# Side-chain substitutions in a nanobody against a DUF2190 family protein

The site on this DUF2190 family protein from Hyphomicrobiales posed a problem of mixed chemistry. Its strands and loops presented a few nonpolar side chains among many small or polar residues, so a binder had to cover hydrophobic surface without stranding polar groups.

Target sequence: MTMKNFRQPGKTVTCTAPSGGVLSSQALAIGDLFGISAVTAAEGEPFELGIEGVYELPKAAGAIAEGVKVYWSSANGNVTTTASGNKLIGHAIGARADADTTANVRLSN

Starting nanobody: QVQLVESGGGLVQAGGSLRLSCAASGFPVSLFRMYWYRQAPGKEREWVAAINPGGGNTEYADSVKGRFTISRDNAKNTVYLQMNSLKPEDTAVYYCYVFIGRSYWGQGTQVTVSA

Co-folded model of the target and the binder:
Amino acid sequence: MTMKNFRQPGKTVTCTAPSGGVLSSQALAIGDLFGISAVTAAEGEPFELGIEGVYELPKAAGAIAEGVKVYWSSANGNVTTTASGNKLIGHAIGARADADTTANVRLSN
Amino acid sequence: QVQLVESGGGLVQAGGSLRLSCAASGFPVSLFRMYWYRQAPGKEREWVAAINPGGGNTEYADSVKGRFTISRDNAKNTVYLQMNSLKPEDTAVYYCYVFIGRSYWGQGTQVTVSA
């Protein structure tokens, strides 16, 4: 029996590509919703945004301890442990050293 | 297809200047944080500078702050590193870098600073 108000599992959602379009594997926010684009799409076209799962993302300088909250800096285009001015996007999977260029993040919107 | 091609390296005397270029293809440089890294012989690769997407805020390693400037030209899809007041310690291969689902590195350009 399918509930009448069920639409989809919600691991990915359809969004409208913002100004400049989106590139496959790009991390971005659509409003308050953060995710990874599954496709390349021109501005104004629909695209699928992955909003659940573990993704490798570029990391700001600084060590990241396993399991801590991490944030996306739209201004810097990377993951940080600094909350102020940034969007909470989930938790670090595994620790990362100061010099590491990426971190694995389990997305939690 | 994402590609990064560095150019502009060379031999320069201490105190001199060089400008490196990173020509990008397969993606717009305006949408991603773009980086310069360098690697001196026998040393680990180290971060040098980054330029943020959109508005272009910049960040620098302490060792180059005040001497190096990262910039980009979105129309040419190119990122630059202006290196002033060069020191022998700046001798390295310089790499352009971007992360788009995975890491992409250019092949690098050699900078040699003689005393």
């Amino acid at each position: 029996m399918t509930m009448k108000n069920f639409r989809q599992p919600g691991k990915t959602v359809t969004c409208t590509a913002p100004s400049g379009g989106v590139l496959s594997s790009q991390a971005l926010a659509i409003g308050d919703l953060f995710g990874i684009s599954a496709v390349t799409a021109a501005e104004g076209e629909p695209f699928e945004l992955g909003i659940e799962g573990v993704y490798e993302l570029p990391k700001a300088a600084g060590a990241i301890a396993e399991g801590v909250k991490v944030y996306w800096s739209s201004a810097n285009g990377n993951v940080t442990t600094t909350a102020s001015g940034n969007k909470l996007i989930g938790h670090a999977i595994g620790a990362r050293a100061d010099a590491d260029t990426t971190a694995n993040v389990r997305l939690s919107n | 297809q994402v590609q990064l091609v560095e150019s502009g390296g060379g031999l320069v005397q201490a105190g001199g200047s060089l400008r490196l270029s990173c020509a990008a293809s397969g993606f717009p440089v305006s949408l991603f944080r773009m980086y310069w890294y360098r690697q001196a012989p026998g040393k680990e690769r180290e971060w040098v500078a980054a330029i943020n997407p959109g508005g272009g805020n910049t960040e620098y390693a302490d060792s180059v702050k005040g001497r190096f400037t990262i910039s980009r030209d979105n129309a040419k899809n190119t990122v630059y590193l202006q290196m002033n007041s060069l020191k022998p310690e700046d001798t390295a291969v310089y790499y352009c870098y971007v992360f788009i689902g995975r890491s992409y590195w250019g092949q690098g350009t050699q900078v040699t600073v003689s005393a």

All structures and effects came from computational prediction, and none was tested experimentally. Numbering runs sequentially along each chain rather than by an antibody scheme.

In the starting model, the binder's Phe32 (CDR1) rested against target Leu23 and Gln26, while Asn52 and Pro53 (CDR2) met the Ala75–Gly77 segment. In CDR3, Phe99 contacted target Glu56, Leu57, Pro58 and Thr102, and Ile100 contacted Leu23. Framework Tyr37 lay against target Thr101. Each variant was compared with the working design, the best obtained up to that point. Substitutions always refer to the binder.

## Phe99Leu and Ile100Leu

With Phe99Leu and Ile100Leu in CDR3, predicted affinity decreased sharply. The variant could not be placed reliably on the target. Both side chains stayed hydrophobic, suggesting that shape mattered around target Pro58, Leu23 or both.

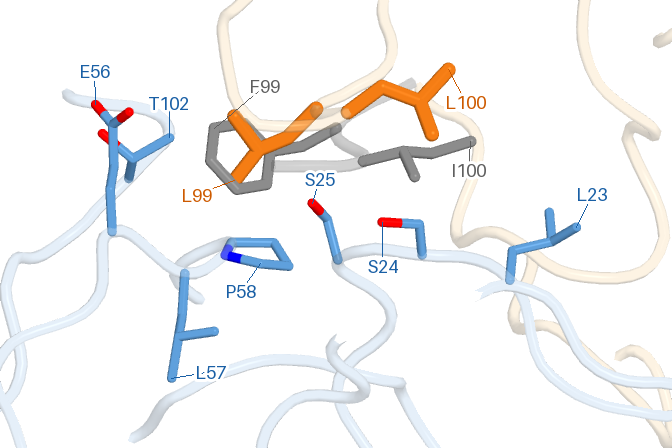
Phe99Leu and Ile100Leu near target Leu23, Glu56, Leu57, Pro58 and Thr102, with old side chains gray, new ones orange and target residues blue. The close-ups each come from a single predicted structure, whose polar contacts are dashed; the text follows the consensus of the predictions, so the two can differ.

## Leu31Thr

Leu31Thr in CDR1 left predicted affinity essentially unchanged and was not adopted. Leucine had grazed target Gly20, Gly21 and Gln26, and threonine grazed only Gln26. These marginal contacts apparently contributed little.

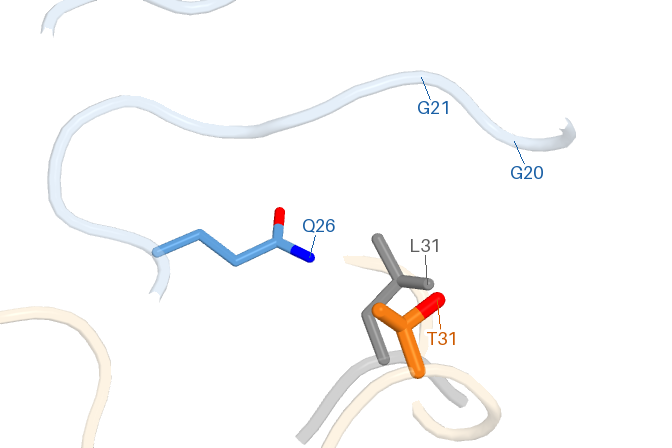
Leu31Thr beside target Gly20, Gly21 and Gln26.

## Phe32Tyr and Gly101Tyr

Combining Phe32Tyr in CDR1 with Gly101Tyr in CDR3 was computed to be highly unfavorable. No dependable binding geometry emerged. The first added a hydroxyl to the ring against target Leu23 and Gln26, and the second added bulk where glycine had skimmed Ser25 and Glu56. Either could have disrupted the fit.

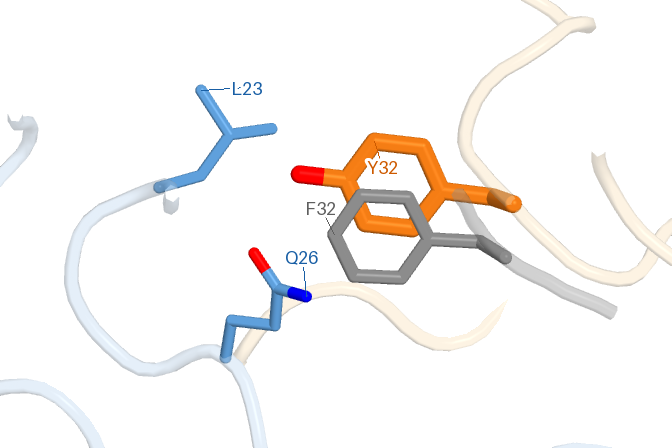
Phe32Tyr with target Leu23 and Gln26.

## Asn52His and Phe99Tyr

Asn52His in CDR2, together with Phe99Tyr, was expected to reduce affinity greatly. The modelled placement became uncertain. Asn52 had touched target Ala75 and hydrogen-bonded to Asn76, an arrangement that histidine might not reproduce. Tyrosine might also have brought an unsatisfied hydroxyl into the Leu57–Pro58 patch.

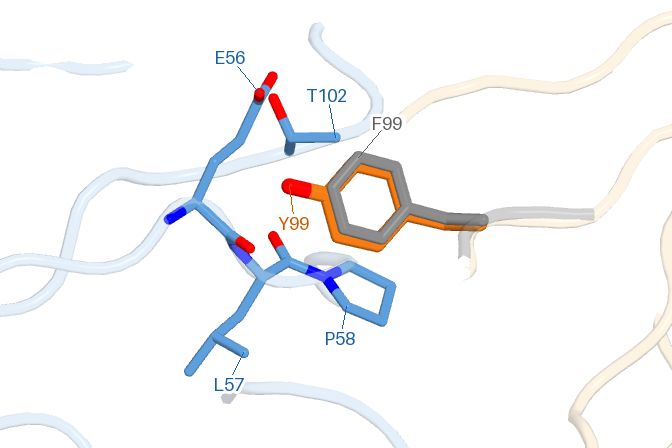
Phe99Tyr laid onto the earlier design's pose, near target Glu56, Leu57, Pro58 and Thr102.

## Phe99Trp and Ile100His

Predicted affinity fell steeply with Phe99Trp and Ile100His. The complex was too uncertain for contacts to be assigned. Tryptophan may have been too large for the space beside target Pro58, or histidine too polar for Leu23.

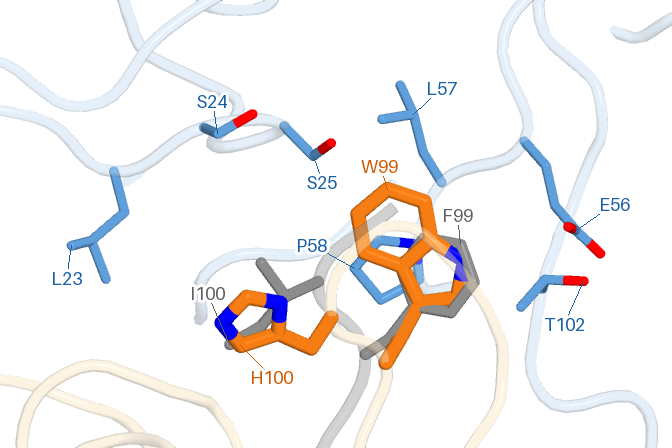
Phe99Trp and Ile100His near target Leu23, Glu56, Leu57, Pro58 and Thr102.

## Asn52Arg

Asn52Arg alone caused a large decrease in predicted affinity. The nanobody no longer had a well-defined position. A long, charged side chain was probably a poor replacement for the compact amide that hydrogen-bonded to target Asn76.

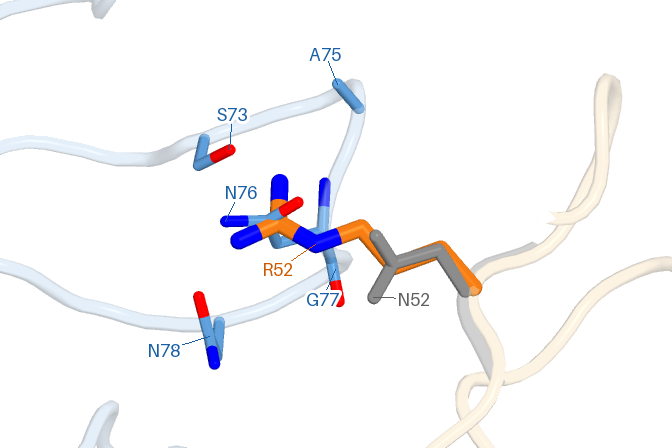
Asn52Arg laid onto the earlier design's pose, beside target Ser73 and Ala75–Asn78.

## Gly101Gln

Gly101Gln was computed to be unfavorable. Glycine had only brushed target Ser25 and Glu56, yet its replacement left the binding geometry unresolved. As may have happened with tyrosine, a side chain here could have crowded the target or restricted the CDR3 backbone.

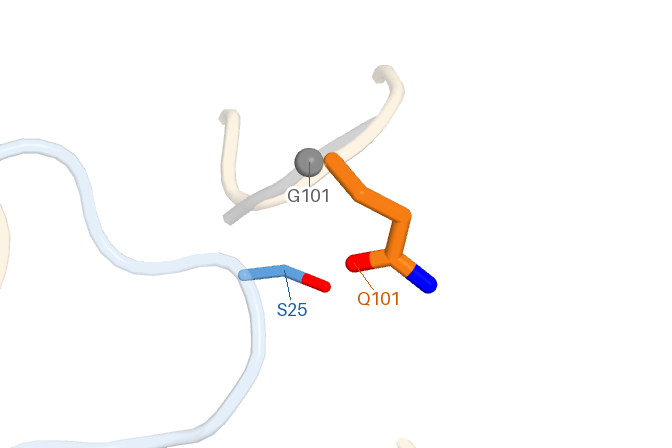
Gly101Gln next to target Ser25.

## Arg33Leu and Phe99Asn

For Arg33Leu in CDR1 paired with Phe99Asn, predicted affinity decreased markedly. No trustworthy complex was obtained. Leucine removed a charged group from the edge of target Asn76, Gly77 and Asn78, while asparagine replaced the ring against Leu57 and Pro58 with a small amide. Both plausibly mismatched their surroundings.

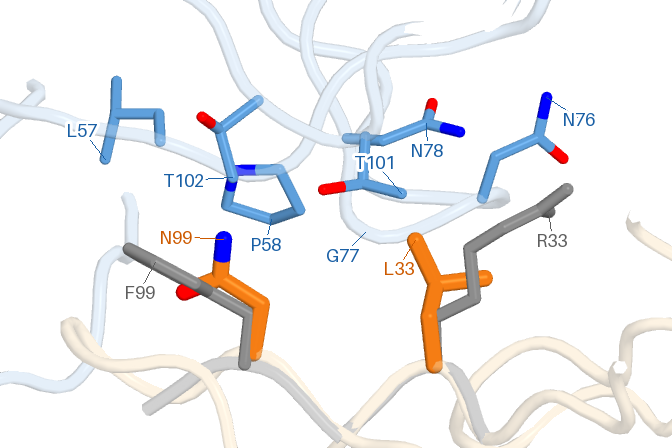
Arg33Leu and Phe99Asn laid onto the earlier design's pose, near target Leu57, Pro58, Asn76–Asn78, Thr101 and Thr102.

## Val29Ile and Gly55Ser

Val29Ile in CDR1 and Gly55Ser in CDR2 together increased predicted affinity, and this variant became the working design. Neither position contacted the target consistently, before or after, and binder Tyr37 lost its contact with target Thr101. The contacts therefore did not explain the gain, although an effect on loop shape was possible.

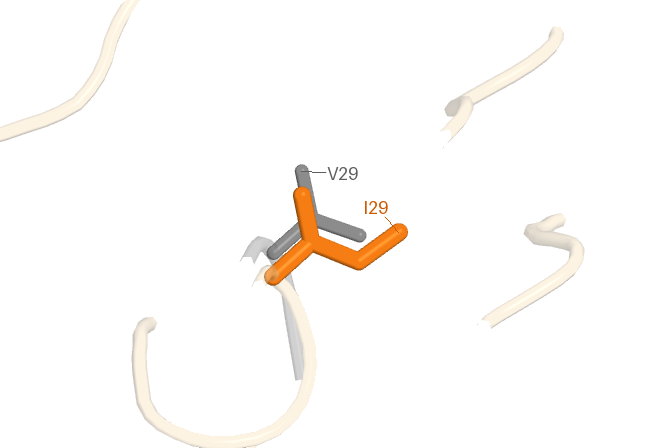
Val29Ile, with no target residue close enough to be drawn.

## Gly26Lys and Phe99Val

Gly26Lys in CDR1 with Phe99Val was expected to reduce affinity. Lysine, like glycine, only skimmed target Leu23. Valine kept contact with Pro58 and Thr102 but did not reach Glu56 or Leu57. That smaller footprint was a likely cause, and a new hydrogen bond from binder Tyr97 to target Thr101 did not compensate.

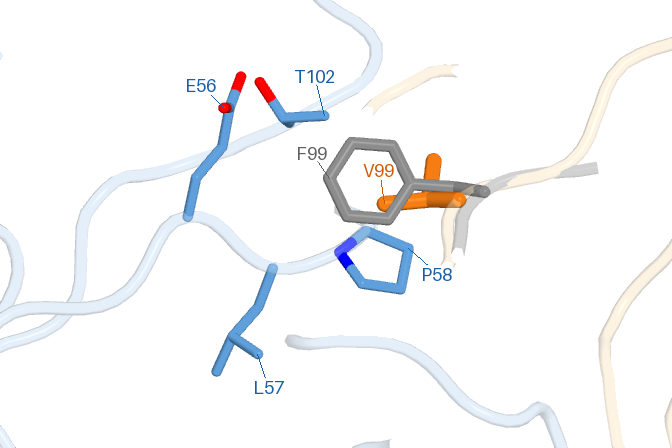
Phe99Val with target Glu56, Leu57, Pro58 and Thr102.

## Leu31Asn and Ser103Glu

Predicted affinity decreased when Leu31Asn was combined with Ser103Glu in CDR3. Serine had made no persistent contact, whereas glutamate hydrogen-bonded to target Thr101. However, Asn31 lost leucine's light contact with target Gln26, and binder Asn52 no longer rested against Ala75. These losses may have outweighed the new bond.

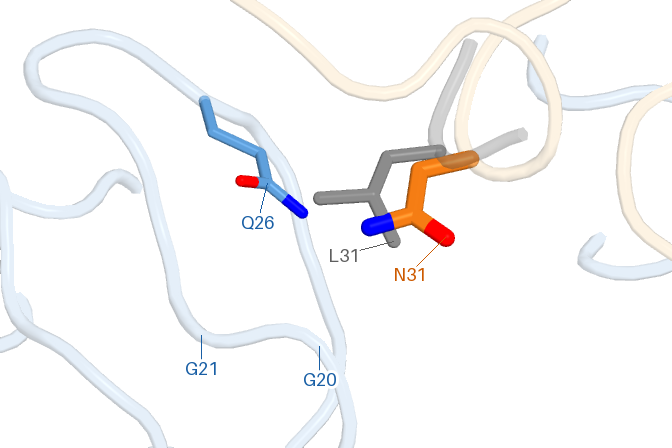
Leu31Asn near target Gly20, Gly21 and Gln26.

## Glu59Ile

Glu59Ile in CDR2 was computed to be unfavorable. The glutamate's slight contact with target Asn76 disappeared, as did the contact between binder Pro53 and target Gly77. Glu59 may have helped seat CDR2 against this polar segment in a way that isoleucine could not.

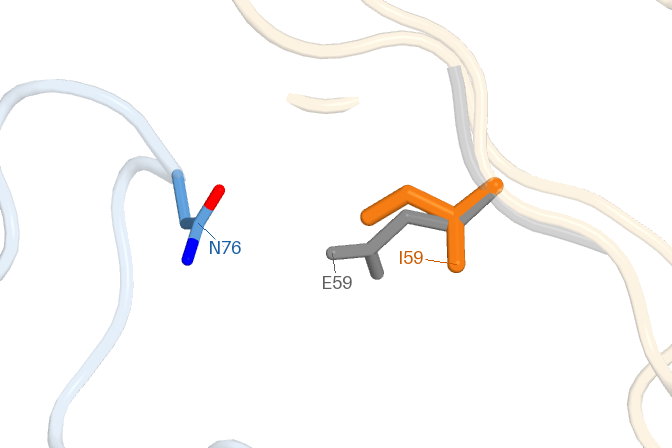
Glu59Ile beside target Asn76.

## Gly26Leu and Ser103Glu

The pairing of Gly26Leu with Ser103Glu was expected to enhance affinity, and both were carried forward. Leu26 remained marginal to target Leu23. Glu103 again hydrogen-bonded to target Thr101 and now also lay against Thr102. A carboxylate is a good acceptor for a threonine hydroxyl, but the gain could be credited only to the pair, since Ser103Glu had fared differently alongside Leu31Asn.

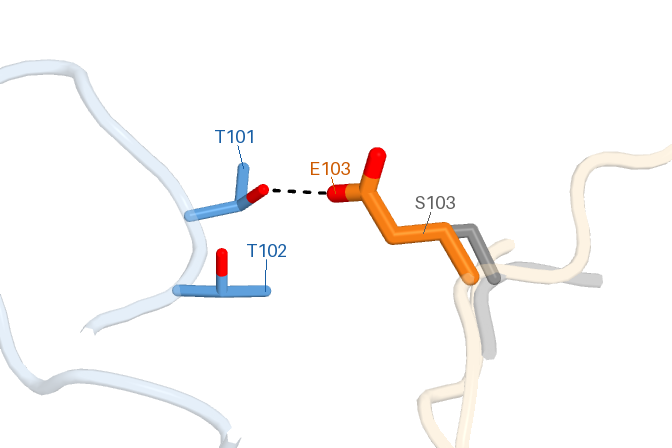
Ser103Glu with target Thr101 and Thr102.

## Phe99Arg

Phe99Arg by itself was computed to be strongly unfavorable. The variant found no reliable placement, even though target Glu56 offered a potential charge partner. This suggested that the position chiefly needed to cover the nonpolar surface of Leu57 and Pro58.

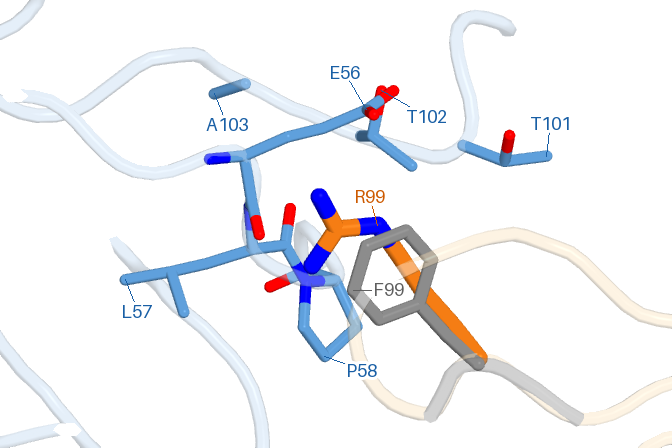
Phe99Arg laid onto the earlier design's pose, near target Glu56–Pro58 and Thr101–Ala103.

## Arg33Gln and Phe99Tyr

A large decrease in predicted affinity followed Arg33Gln with Phe99Tyr. The interface could not be modelled with confidence. Arg33 by now lay against target Asn76, and glutamine lacked its reach and charge. Phe99Tyr had again appeared in a much poorer variant, but its share of the loss remained unknown.

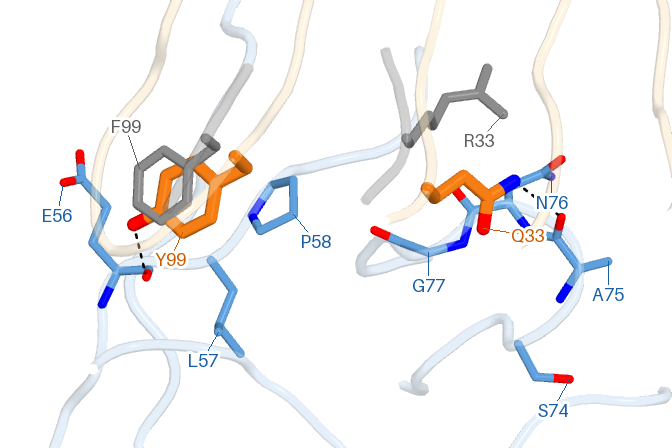
Arg33Gln and Phe99Tyr near target Glu56–Pro58 and Ser74–Gly77.

## Ile29Val and Leu31Arg

The reversion Ile29Val, combined with Leu31Arg, was expected to reduce affinity substantially. Position 29 still had no consistent target contact. Arg31 turned light contacts into hydrogen bonds with target Gln26 and the backbone of Gly20 and Gly21, and binder Pro53 gained contact with Ala75. However, binder Ile100 lost its contact with target Leu23. Exposed hydrogen bonds may have been a poor exchange for that hydrophobic contact, though the reversion could also have contributed.

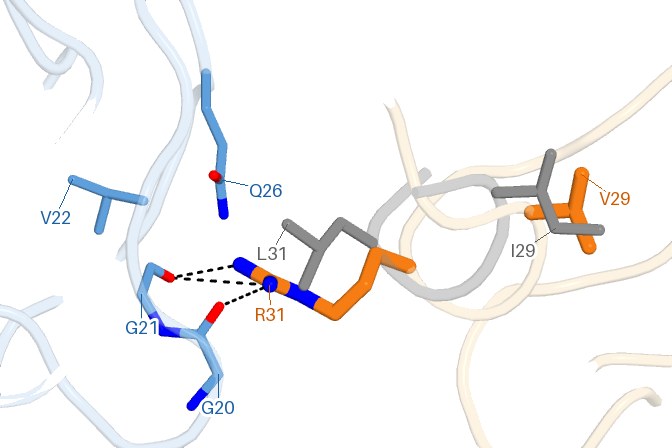
Ile29Val and Leu31Arg, with target Gly20, Gly21, Val22 and Gln26.

## Arg33Asp

With Arg33Asp alone, predicted affinity decreased sharply. The binding geometry became indeterminate. Aspartate shortened the side chain that had lain against target Asn76 and reversed its charge. Arginine's length, its charge or both probably mattered, consistent with the leucine and glutamine variants.

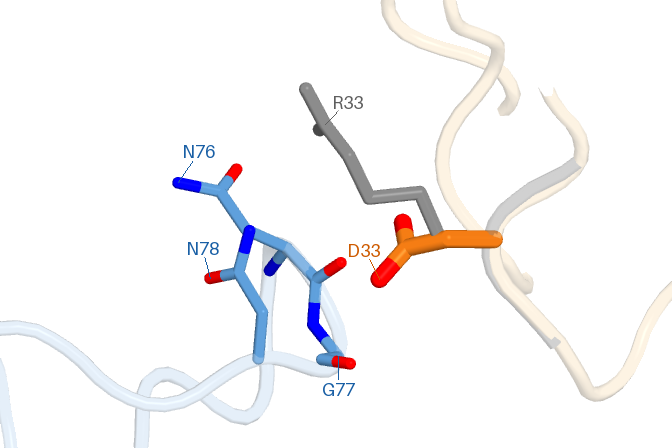
Arg33Asp laid onto the earlier design's pose, beside target Asn76, Gly77 and Asn78.

## Tyr35Gln

Tyr35Gln, at the end of CDR1, was computed to be favorable and entered the working design. Tyrosine had grazed target Asn78, while glutamine made no lasting contact. Binder Pro53 gained contact with target Ala75, so removing the ring may have let CDR2 settle closer.

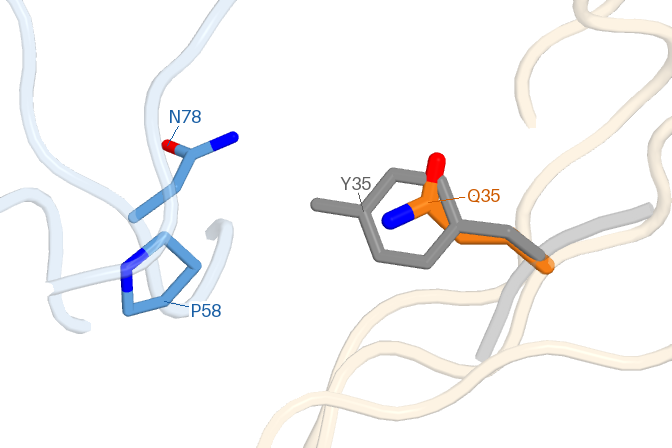
Tyr35Gln near target Pro58 and Asn78.

## Glu103Asp

Glu103Asp produced a large decrease in predicted affinity. Aspartate lost the hydrogen bond to target Thr101 and only brushed Thr101 and Thr102, while binder Tyr97 gained contact with Thr101. The charge was unchanged, so glutamate's extra methylene apparently provided necessary reach.

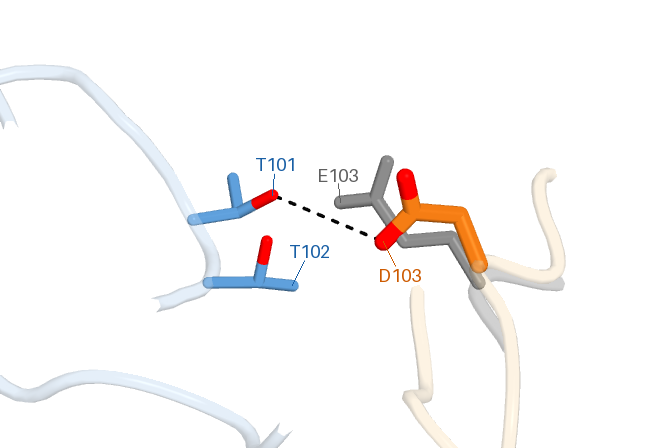
Glu103Asp with target Thr101 and Thr102.

## The resulting design

The best design carried Gly26Leu, Val29Ile, Tyr35Gln, Gly55Ser and Ser103Glu. Its predicted affinity was far higher than that of the starting nanobody, and its interface was modelled with confidence.

Final nanobody: QVQLVESGGGLVQAGGSLRLSCAASLFPISLFRMQWYRQAPGKEREWVAAINPGSGNTEYADSVKGRFTISRDNAKNTVYLQMNSLKPEDTAVYYCYVFIGREYWGQGTQVTVSA

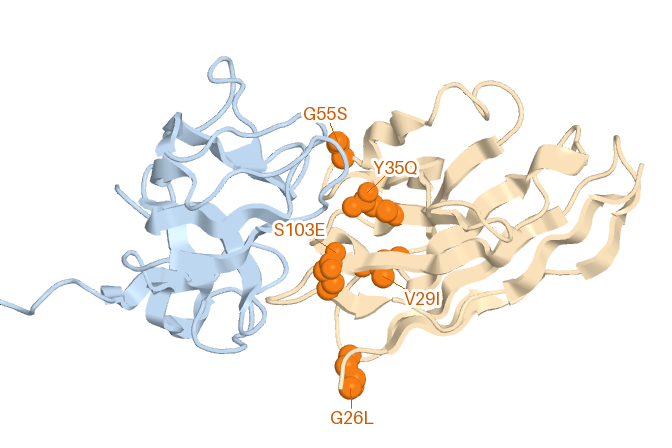
The whole final complex, with the target pale blue, the binder pale orange and side chains that differ from the start as orange spheres.

## What the predictions favored at this site

The predictions favored phenylalanine at binder position 99, covering target Glu56, Leu57, Pro58 and Thr102. Every variant that replaced it fared worse, although only arginine was tried alone. Nonpolar Phe32 and Ile100 covered target Leu23 and appeared worth keeping, on evidence from paired substitutions only.

At the target's Ala75–Gly77 segment, the predictions favored the compact hydrogen-bonding Asn52, with Pro53 beside it, the long, positive Arg33 and the peripheral Glu59. Position 103 called for glutamate's reach toward target Thr101 and Thr102, and position 35 did better with glutamine than with tyrosine.

The changes to avoid were arginine at 52 or 99, aspartate at 33 or 103, isoleucine at 59 and a large side chain in place of Gly101. Additional hydrogen bonds did not ensure higher predicted affinity when existing contacts were lost. The favorable variants left the central contact residues in place and changed positions around them.